# Fitting a helical minibinder to a TetR family regulator

The target was a TetR family transcriptional regulator from Modestobacter sp. DSM 44400. Its site was almost entirely helical, a stretch of leucines, alanines and phenylalanines interspersed with arginines and aspartates.

Target sequence: MSVETVYAQGSEAALLMSSVDRALTGDDEDVPLTDRAAFRSALDESSPAAMIESFVGALTLVADRAGGLLIAFEDAAGSDAAIAELWAAAEQRLRVDYRRLVVAVTAAGPLPAGWDVETATDAMWATFPPRLAHTLVRSLAWPRERTVAWVSTTVTALLLPTDDRKHE

Starting binder, 71 residues: SDDDDDEDDELAKEIDRLARKGKKILKRYKKKGKLSKKDAKALAKSMNKIMSFLYYFLFGGKGDDFFDDDD

Computed backbone of the complex, before any changes:
Amino acid sequence: MSVETVYAQGSEAALLMSSVDRALTGDDEDVPLTDRAAFRSALDESSPAAMIESFVGALTLVADRAGGLLIAFEDAAGSDAAIAELWAAAEQRLRVDYRRLVVAVTAAGPLPAGWDVETATDAMWATFPPRLAHTLVRSLAWPRERTVAWVSTTVTALLLPTDDRKHE
Amino acid sequence: SDDDDDEDDELAKEIDRLARKGKKILKRYKKKGKLSKKDAKALAKSMNKIMSFLYYFLFGGKGDDFFDDDD
């Protein structure tokens, strides 16, 4: 175990590891308050555009850090049925998070005319999968701040009526 | 240095650790041409932990998913 790994497993990391282990058993009991203080919640934002930006920031951070695994995993899933099953399960979990964002956005304001939650979730998932954030940051070498700004603007344009998009 | 005064940096480093662990498993898969049951379980665990960290990044543990699907 490297020195980096030892420090990454400090008290906050240990609490998050406990919550992850509970999620693996299908028991998603509340995580201790210190874990909550370590995360910025998209649901605490006051506007749909701000909710989107917070979500995109978190997704971009994870895609930046775990993108090499995501690429290797997806590539291996194309060649191995057991890996494909594991990959599909991970994708399904992530899609649930996209849907949670869309639901929060609809609670704060309307979606574009003719869209429901499922359509908006599908559009966001198909248009902005985690691999896009990794491509921008790693393949195109965009600074993370530029990546977040561009993706947030684009998702806002996709999901929100025009007057919610201005100045955000 | 490994001392962070930002809790987000510590969490990001844990995500890095889990991602490296998963990549090592996939490297063994590519070398051996098959995925052992032990490695499949470890790969699933690493990916599930990364997804759970993303969940807590996004929602701060305030999500209500356990009353919908896991009661």
């Amino acid at each position: 175990m490297s020195v980096e790994t030892v420090y990454a497993q400090g008290s906050e990391a240990a609490l998050l590891m406990s919550s992850v282990d509970r999620a693996l058993t299908g028991d998603d009991e509340d995580v201790p308050l210190t874990d909550r203080a370590a995360f910025r919640s998209a649901l605490d934002e006051s506007s749909p555009a701000a909710m989107i930006e917070s979500f995109v920031g978190a997704l971009t951070l994870v895609a930046d850090r775990a993108g090499g695994l995501l690429i290797a995993f997806e590539d291996a899933a194309g060649s191995d049925a057991a890996i494909a099953e594991l990959w599909a399960a991970a994708e399904q979990r992530l899609r649930v998070d996209y849907r949670r964002l869309v639901v929060a956005v609809t609670a704060a304001g309307p979606l574009p005319a003719g869209w429901d939650v499922e359509t908006a979730t599908d559009a966001m998932w198909a248009t902005f999968p985690p691999r896009l954030a990794h491509t921008l940051v790693r393949s195109l070498a965009w600074p993370r701040e530029r990546t977040v700004a561009w993706v947030s603007t684009t998702v806002t344009a996709l999901l929100l009526p025009t007057d919610d998009r201005k100045h955000e | 240095s490994d001392d962070d005064d930002d809790e987000d940096d510590e969490l990001a480093k844990e995500i890095d650790r889990l991602a490296r662990k998963g990549k090592k498993i996939l490297k063994r898969y590519k070398k051996k041409g098959k995925l052992s049951k032990k490695d499949a379980k470890a790969l699933a665990k690493s990916m599930n932990k990364i997804m759970s960290f993303l969940y807590y990044f996004l929602f701060g543990g305030k999500g209500d998913d356990f009353f919908d699907d896991d009661d």

All structures and binding changes described here were computed, not measured.

The binder laid two helices against the site. Its first ran from target Arg65 past Leu69 to Ile83, while its second reached from target Phe73 across Val62 and Leu94 to Phe39. Each variant was made from the working design, meaning the best one up to that point, and compared with it.

## The first helix at target Arg65 and Leu69

Predicted affinity for the p.Asp16Asn variant went down. Binder Asp16, on the first helix, had formed a salt bridge with target Arg65. Asparagine still lay against the arginine but had no charge to pair with it, and the binder shifted. Since the two side chains are nearly the same size, the missing charge was the likely cause. Asp16 stayed.

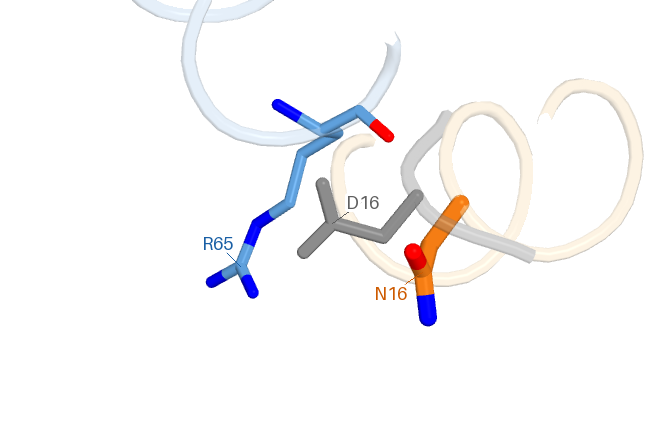
The p.Asp16Asn replacement beside target Arg65, with the old binder laid onto the new pose, the old side chain gray, the new one orange and the target blue. These views use one predicted model apiece and draw its polar contacts as dashes; some don't hold up in repeat predictions, and the text doesn't count them.

The takeaway for p.Glu10Gln, p.Glu14Lys and p.Gly22Phe together was that predicted binding deteriorated sharply. Neither binder glutamate had held a steady contact, and binder Gly22 had only grazed target Leu69. The variant could not be placed reliably on the target and was dropped. A phenyl ring may have been too bulky for the glycine's place, but its effect could not be separated from the two charge changes.

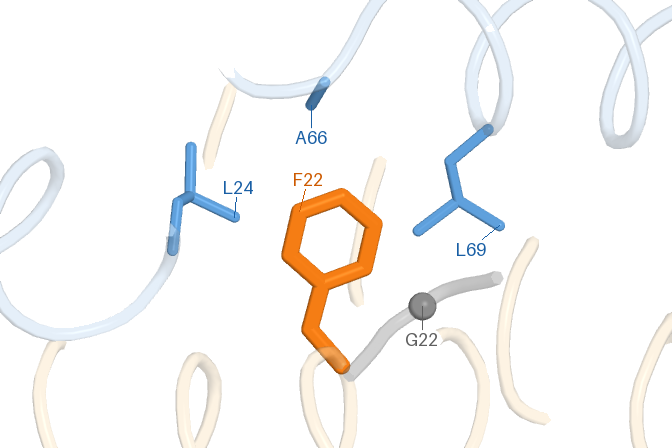
The p.Gly22Phe replacement with target Leu24, Ala66 and Leu69.

## The middle of the site and the binder's ends

The outcome of p.Met51Trp was a gain in predicted binding. On the binder's second helix, Met51 had rested against target Arg93 and Leu94. Tryptophan left the arginine, kept Leu94 and reached target Val62, Leu70, Ala90 and Pro130, while the pose adjusted to bring binder Tyr56 against target Leu33. The broad indole ring probably filled this hydrophobic patch better than a slender methionine could. This variant became the working design.

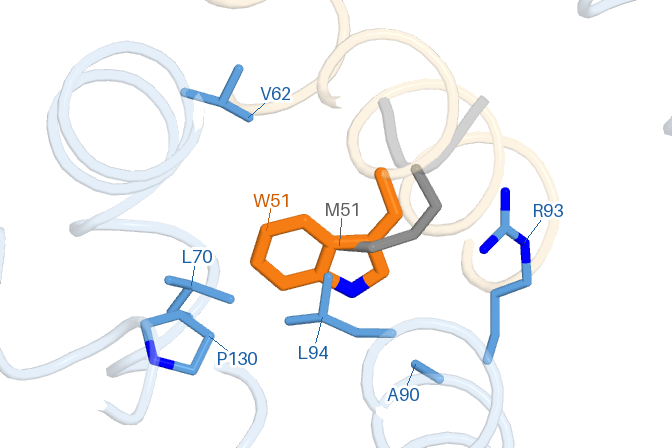
The p.Met51Trp replacement among target Val62, Leu70, Ala90, Arg93, Leu94 and Pro130.

With p.Asp6Ser, modelled binding held steady. Neither side chain made a lasting target contact from this spot near the binder's amino terminus, which probably explained the indifference. Binder Trp51 slipped off target Ala90 at no evident cost, and the replacement was not kept.

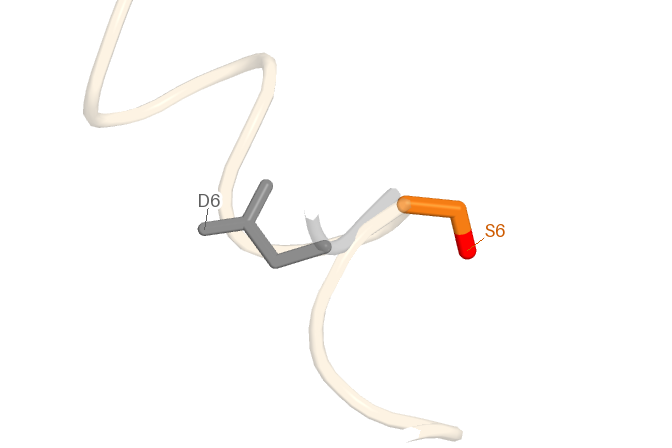
The p.Asp6Ser replacement, with the old binder laid onto the new pose and no target residue near enough to draw.

The computed verdict on p.Lys62Asp was also steady binding. Lys62, in the loop after the binder's second helix, had paired with target Asp44 in the starting design, but in the working design it merely brushed target Met17. Aspartate brushed target Ala38 instead. So loose an association apparently tolerated a reversal of charge, and the working design stood.

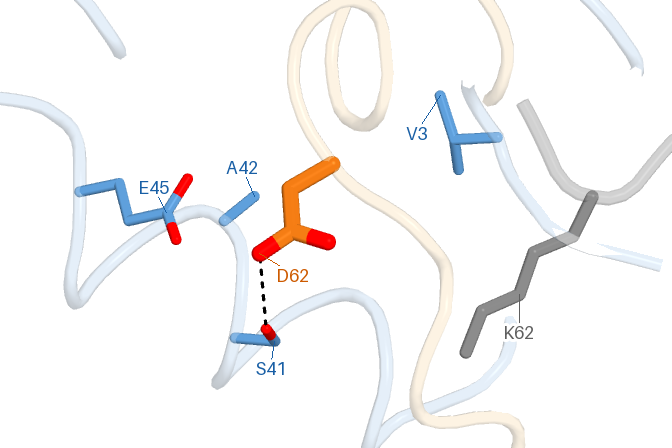
The p.Lys62Asp replacement near target Val3, Ser41, Ala42 and Glu45, with the old binder laid onto the new pose.

## Along the first helix toward target Asp80

When p.Ile15Ser was introduced into the working design, predicted binding declined. Serine still touched target Arg65, as isoleucine had, but the binder moved. Its Leu11 and Ala12 picked up contacts around target Leu61 and Val62, while its Ile50 left target Ala66. A small polar side chain was presumably a poorer partner for the aliphatic stem of the arginine, and Ile15 was retained.

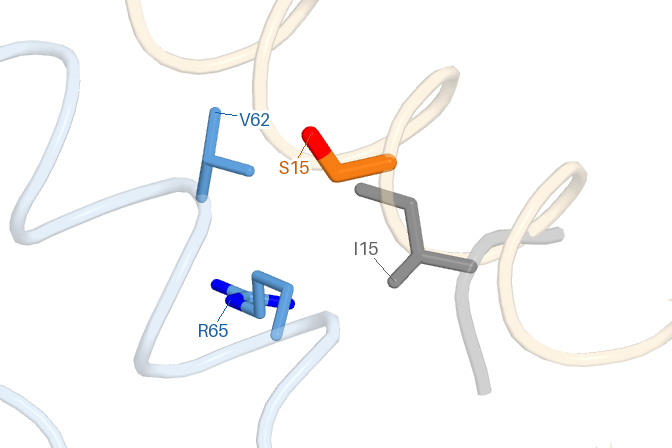
The p.Ile15Ser replacement beside target Val62 and Arg65.

Predicted affinity for the p.Tyr29Trp variant went up. Toward the end of the binder's first helix, Tyr29 had lain against target Ala76, Asp80 and Ile83, with a hydrogen bond to the aspartate. Tryptophan preserved all of this and added target Ser79. The indole seemed to offer more surface while still supplying a hydrogen bond donor. Binder Tyr56 lost touch with target Leu33, and Trp29 was carried forward with Trp51.

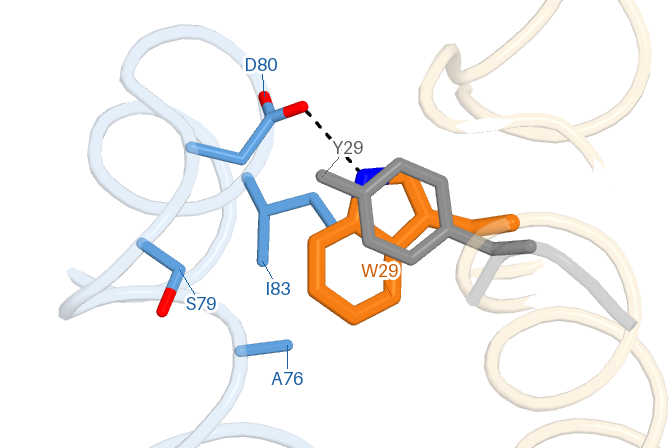
The p.Tyr29Trp replacement with target Ala76, Ser79, Asp80 and Ile83.

## The flanks and inner faces of the helices

For p.Lys49Leu, the takeaway was that computed binding held steady. Lys49, on the binder's second helix, had scarcely reached target Leu24. Leucine settled against target Val20 and Ala23, and binder Asn48 came to rest on target Arg93. These added contacts brought no clear benefit, so the leucine was not adopted.

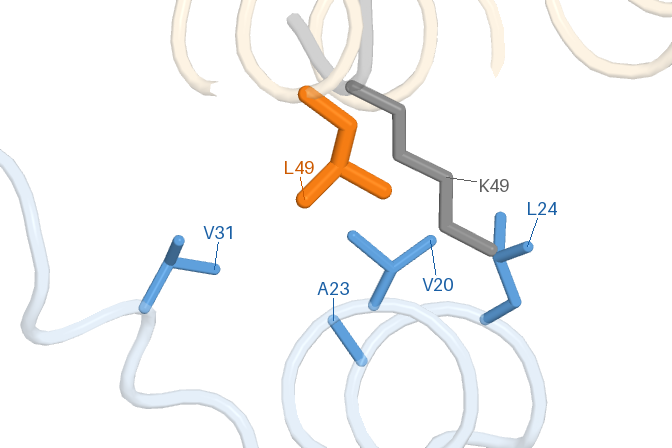
The p.Lys49Leu replacement near target Val20, Ala23, Leu24 and Val31.

The outcome of combining p.Gly22Lys, p.Leu43Tyr and p.Phe59Asn was a large loss of predicted binding. Binder Gly22 had skimmed target Leu69, binder Leu43 had leaned on target Phe73, and binder Phe59 had no consistent partner at this stage. No dependable pose emerged, so contacts could not explain the loss. Crowding at binder position 22 or 43 was plausible, as was the removal of an aromatic ring at 59. All three replacements were discarded.

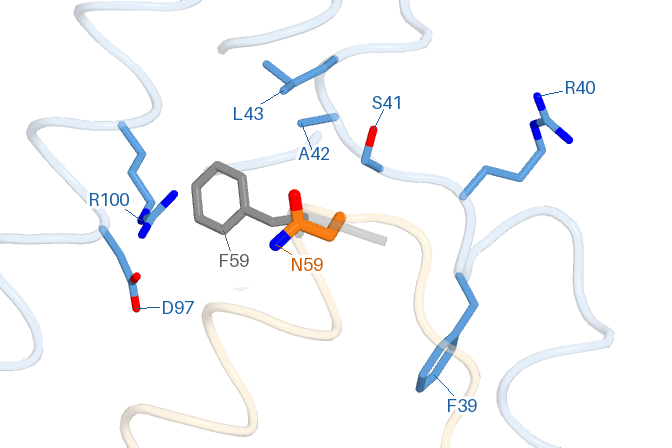
The p.Phe59Asn replacement near target Phe39, Leu43, Asp97 and Arg100, with the variant laid onto the earlier design's pose.

With p.Ile15Val, predicted binding was about the same. Binder Ile15 had been touching target Val62 and Arg65, whereas valine touched target Arg65 and Ala66. Set beside the serine result, this suggested that the position could spare a carbon provided it remained branched and hydrophobic. The working design kept isoleucine.

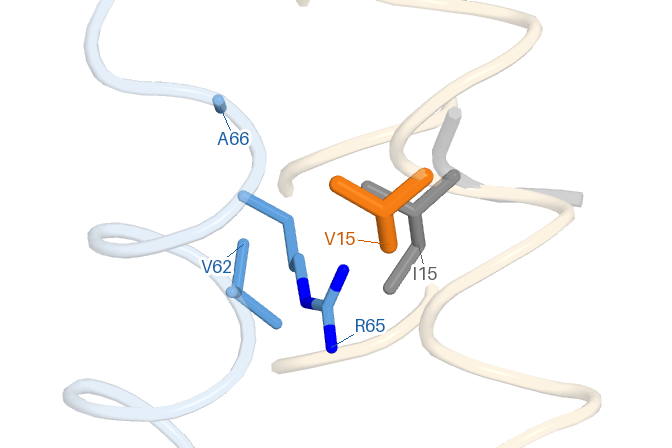
The p.Ile15Val replacement with target Val62, Arg65 and Ala66.

The verdict on p.Asp16Glu was no real change in modelled binding. Glutamate preserved the salt bridge to target Arg65, and its longer chain also lay along that residue. Together with the asparagine variant, this pointed to charge mattering more than length at binder position 16. Aspartate remained in place.

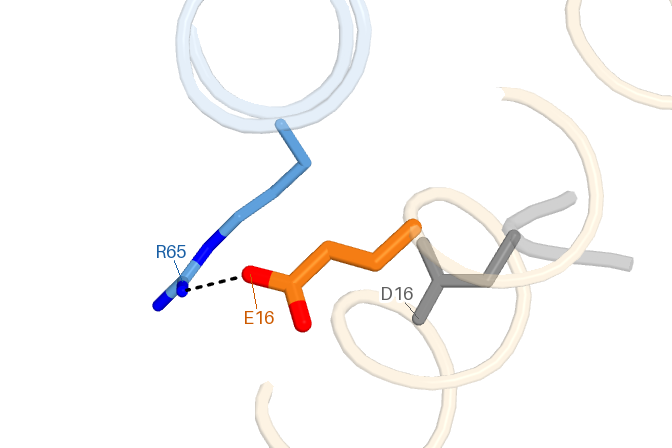
The p.Asp16Glu replacement beside target Arg65.

When p.Lys45Val was introduced, predicted binding held steady. Lys45, on the binder's second helix, had no regular contact with the target, and valine only just reached target Val20. The position seemed too peripheral to matter much, and although the shifted pose put binder Phe59 against target Leu43, the variant was not taken forward.

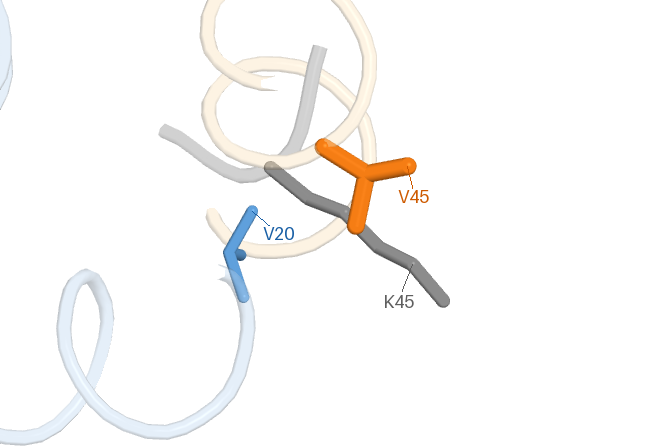
The p.Lys45Val replacement near target Val20.

## Around target Ala58 and Arg65

Predicted affinity for the variant carrying p.Ala12Asp, p.Asn48Val and p.Phe57Leu fell steeply. Locally, each replacement looked reasonable. Binder Asp12 added a salt bridge to target Arg65, which alanine had simply touched. Binder Val48 met target Ala23 and Leu24 where asparagine had no steady partner, and binder Leu57 kept the phenylalanine's contact with target Ala58 while adding Leu61.

Elsewhere, however, binder Asp16 lost its own bridge to the arginine, and binder Trp29 came away from target Ala76 and Ser79. The new aspartate may have competed for the arginine and displaced the first helix, though no variant tested it alone. The set was dropped.

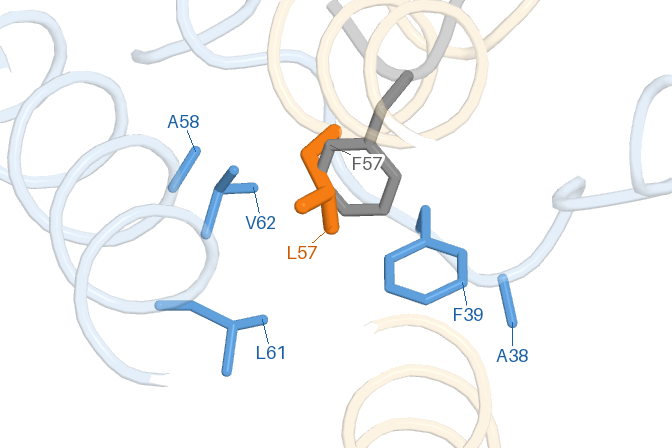
The p.Phe57Leu replacement with target Ala38, Phe39, Ala58, Leu61 and Val62.

The takeaway for p.Asp16Phe, p.Ala40Ser and p.Leu54Phe was that computed binding deteriorated greatly. Binder Phe16 gave up the salt bridge and hardly reached target Arg65, while binder Ser40, like the alanine before it, only grazed target Leu86. Binder Leu54 had contacted target Ala58 and Leu59, and phenylalanine extended this to target Phe55, Val62, Leu94 and Asp97. Given the earlier asparagine result, the lost charge was the leading suspect, but the three effects were entangled. The working design was unchanged.

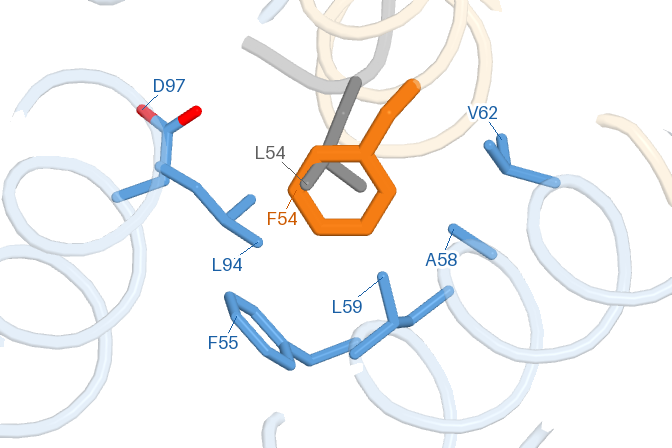
The p.Leu54Phe replacement among target Phe55, Ala58, Leu59, Val62, Leu94 and Asp97.

The outcome of p.Glu7Gln was no real change in predicted binding. Early in the binder's first helix, neither side chain engaged the target consistently, so this charge appeared dispensable. A hydrogen bond formed between binder Ser52 and target Arg93 without evident benefit, and the replacement was left behind.

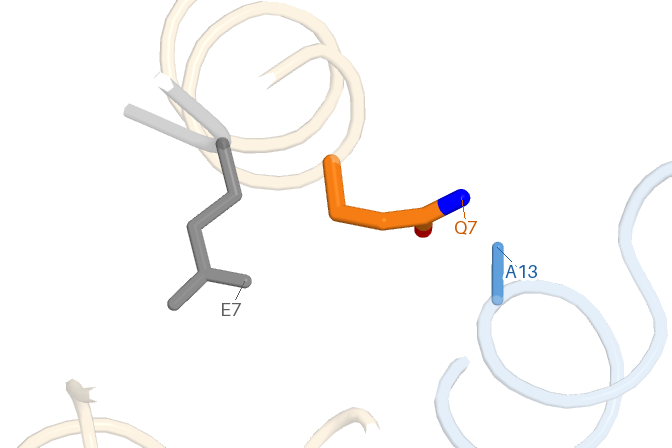
The p.Glu7Gln replacement near target Ala13, with the old binder laid onto the new pose.

## Around target Phe55 and Gly68

With p.Lys23Leu, p.Leu54Phe and p.Leu58Val, predicted binding improved. Binder Leu23 covered target Gly68 and Leu69, as lysine had. Binder Phe54 again spread beyond target Ala58 and Leu59 to Phe55, Val62, Leu94 and Asp97. One helical turn along, binder Val58 sat against target Phe55, where leucine had only skimmed target Ala42, Ser54 and Phe55. Binder Phe59 also gained target Leu43, while binder Ile50 left target Ala66.

The larger ring and its smaller neighbour may have fitted this hydrophobic surface better as a pair, although no single replacement could be credited. All three entered the working design, showing that Phe54 could be accommodated despite the loss seen in its earlier combination.

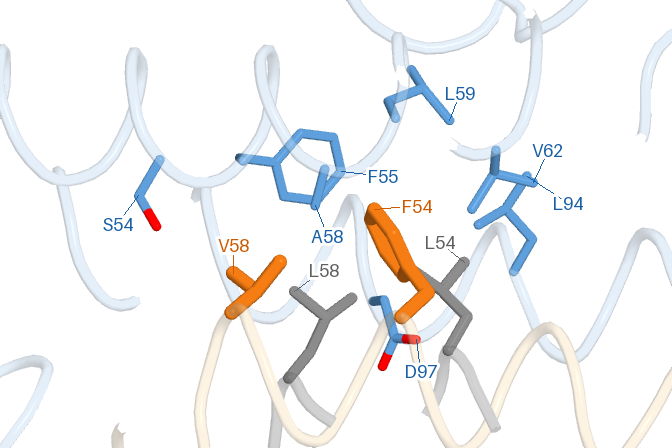
The p.Leu54Phe and p.Leu58Val replacements with target Ser54, Phe55, Ala58, Leu59, Val62, Leu94 and Asp97.

The verdict on p.Ala12Gln, p.Leu23Glu and p.Ser52Tyr was steady predicted binding. Binder Gln12 touched target Leu61 in place of Arg65, and binder Tyr52 reached target Val20 where serine had brushed target Arg93. Binder Glu23 kept the leucine's contacts with target Gly68 and Leu69. Position 23 of the binder therefore seemed tolerant of charge, unless the other replacements masked a cost. None was kept.

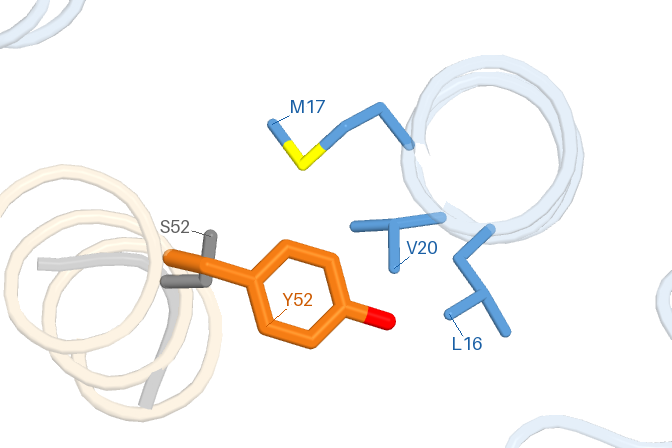
The p.Ser52Tyr replacement near target Leu16, Met17 and Val20, with the old binder laid onto the new pose.

When p.Lys45Tyr, p.Phe57Asn and p.Phe59Pro were introduced, modelled binding declined severely. Binder Lys45 and Phe57 had no steady contacts in the working design, but binder Phe59 was by then nestled among target Phe39, Leu43, Phe55, Asp97 and Arg100. The variant gave no trustworthy pose and was discarded. Proline would have removed that aromatic packing and might have distorted the end of the second helix, though the other two replacements could also have contributed.

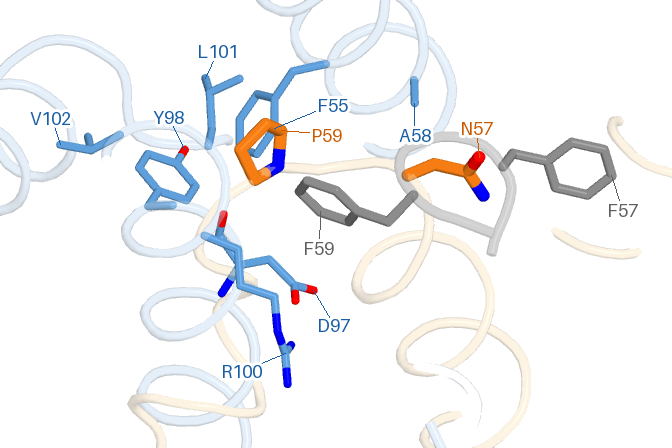
The p.Phe59Pro and p.Phe57Asn replacements near target Phe55, Ala58, Asp97 and Arg100, with the variant laid onto the earlier design's pose.

## The whole interface

The best design carried p.Lys23Leu, p.Tyr29Trp, p.Met51Trp, p.Leu54Phe and p.Leu58Val. Its predicted binding was far better than that of the starting design, and its interface was modelled with confidence.

Final sequence: SDDDDDEDDELAKEIDRLARKGLKILKRWKKKGKLSKKDAKALAKSMNKIWSFFYYFVFGGKGDDFFDDDD

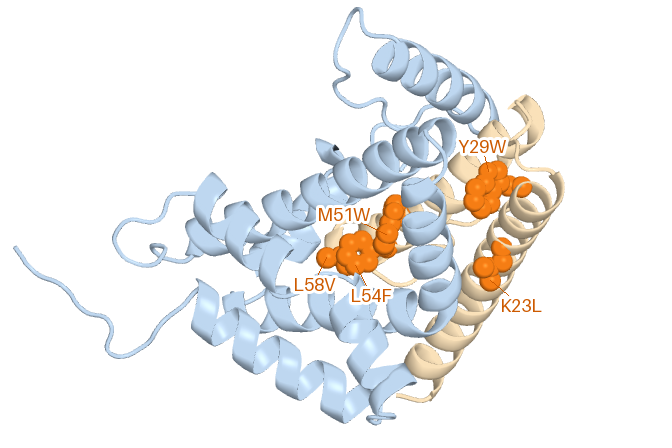
The whole final complex, with the target pale blue, the binder pale orange and the side chains that differ from the start as orange spheres.

On the binder's second helix, the predictions favored large hydrophobic side chains facing the middle of the site. The clearest case was Trp51, against target Val62, Leu70 and Leu94. Binder Phe54 and Val58, beside target Phe55, were favored only as part of a set with binder Leu23. Binder Met47, Tyr55 and Phe59 also packed broadly in the final model, although none was tested alone.

On the binder's first helix, the predictions favored a negative charge at 16, either aspartate or glutamate, to pair with target Arg65, and a branched hydrophobic residue at 15 to lie beside it. At 29 they preferred tryptophan, which combined packing with a hydrogen bond to target Asp80. Single replacements at binder positions 6, 7, 45, 49 and 62 made little difference.

The predictions argued against neutralizing binder Asp16 or making position 15 small and polar. More tentatively, because the evidence came from combined replacements, they favored a binder that kept glycine at 22, retained its aromatic rings at 57 and 59, and avoided a rival acid at 12.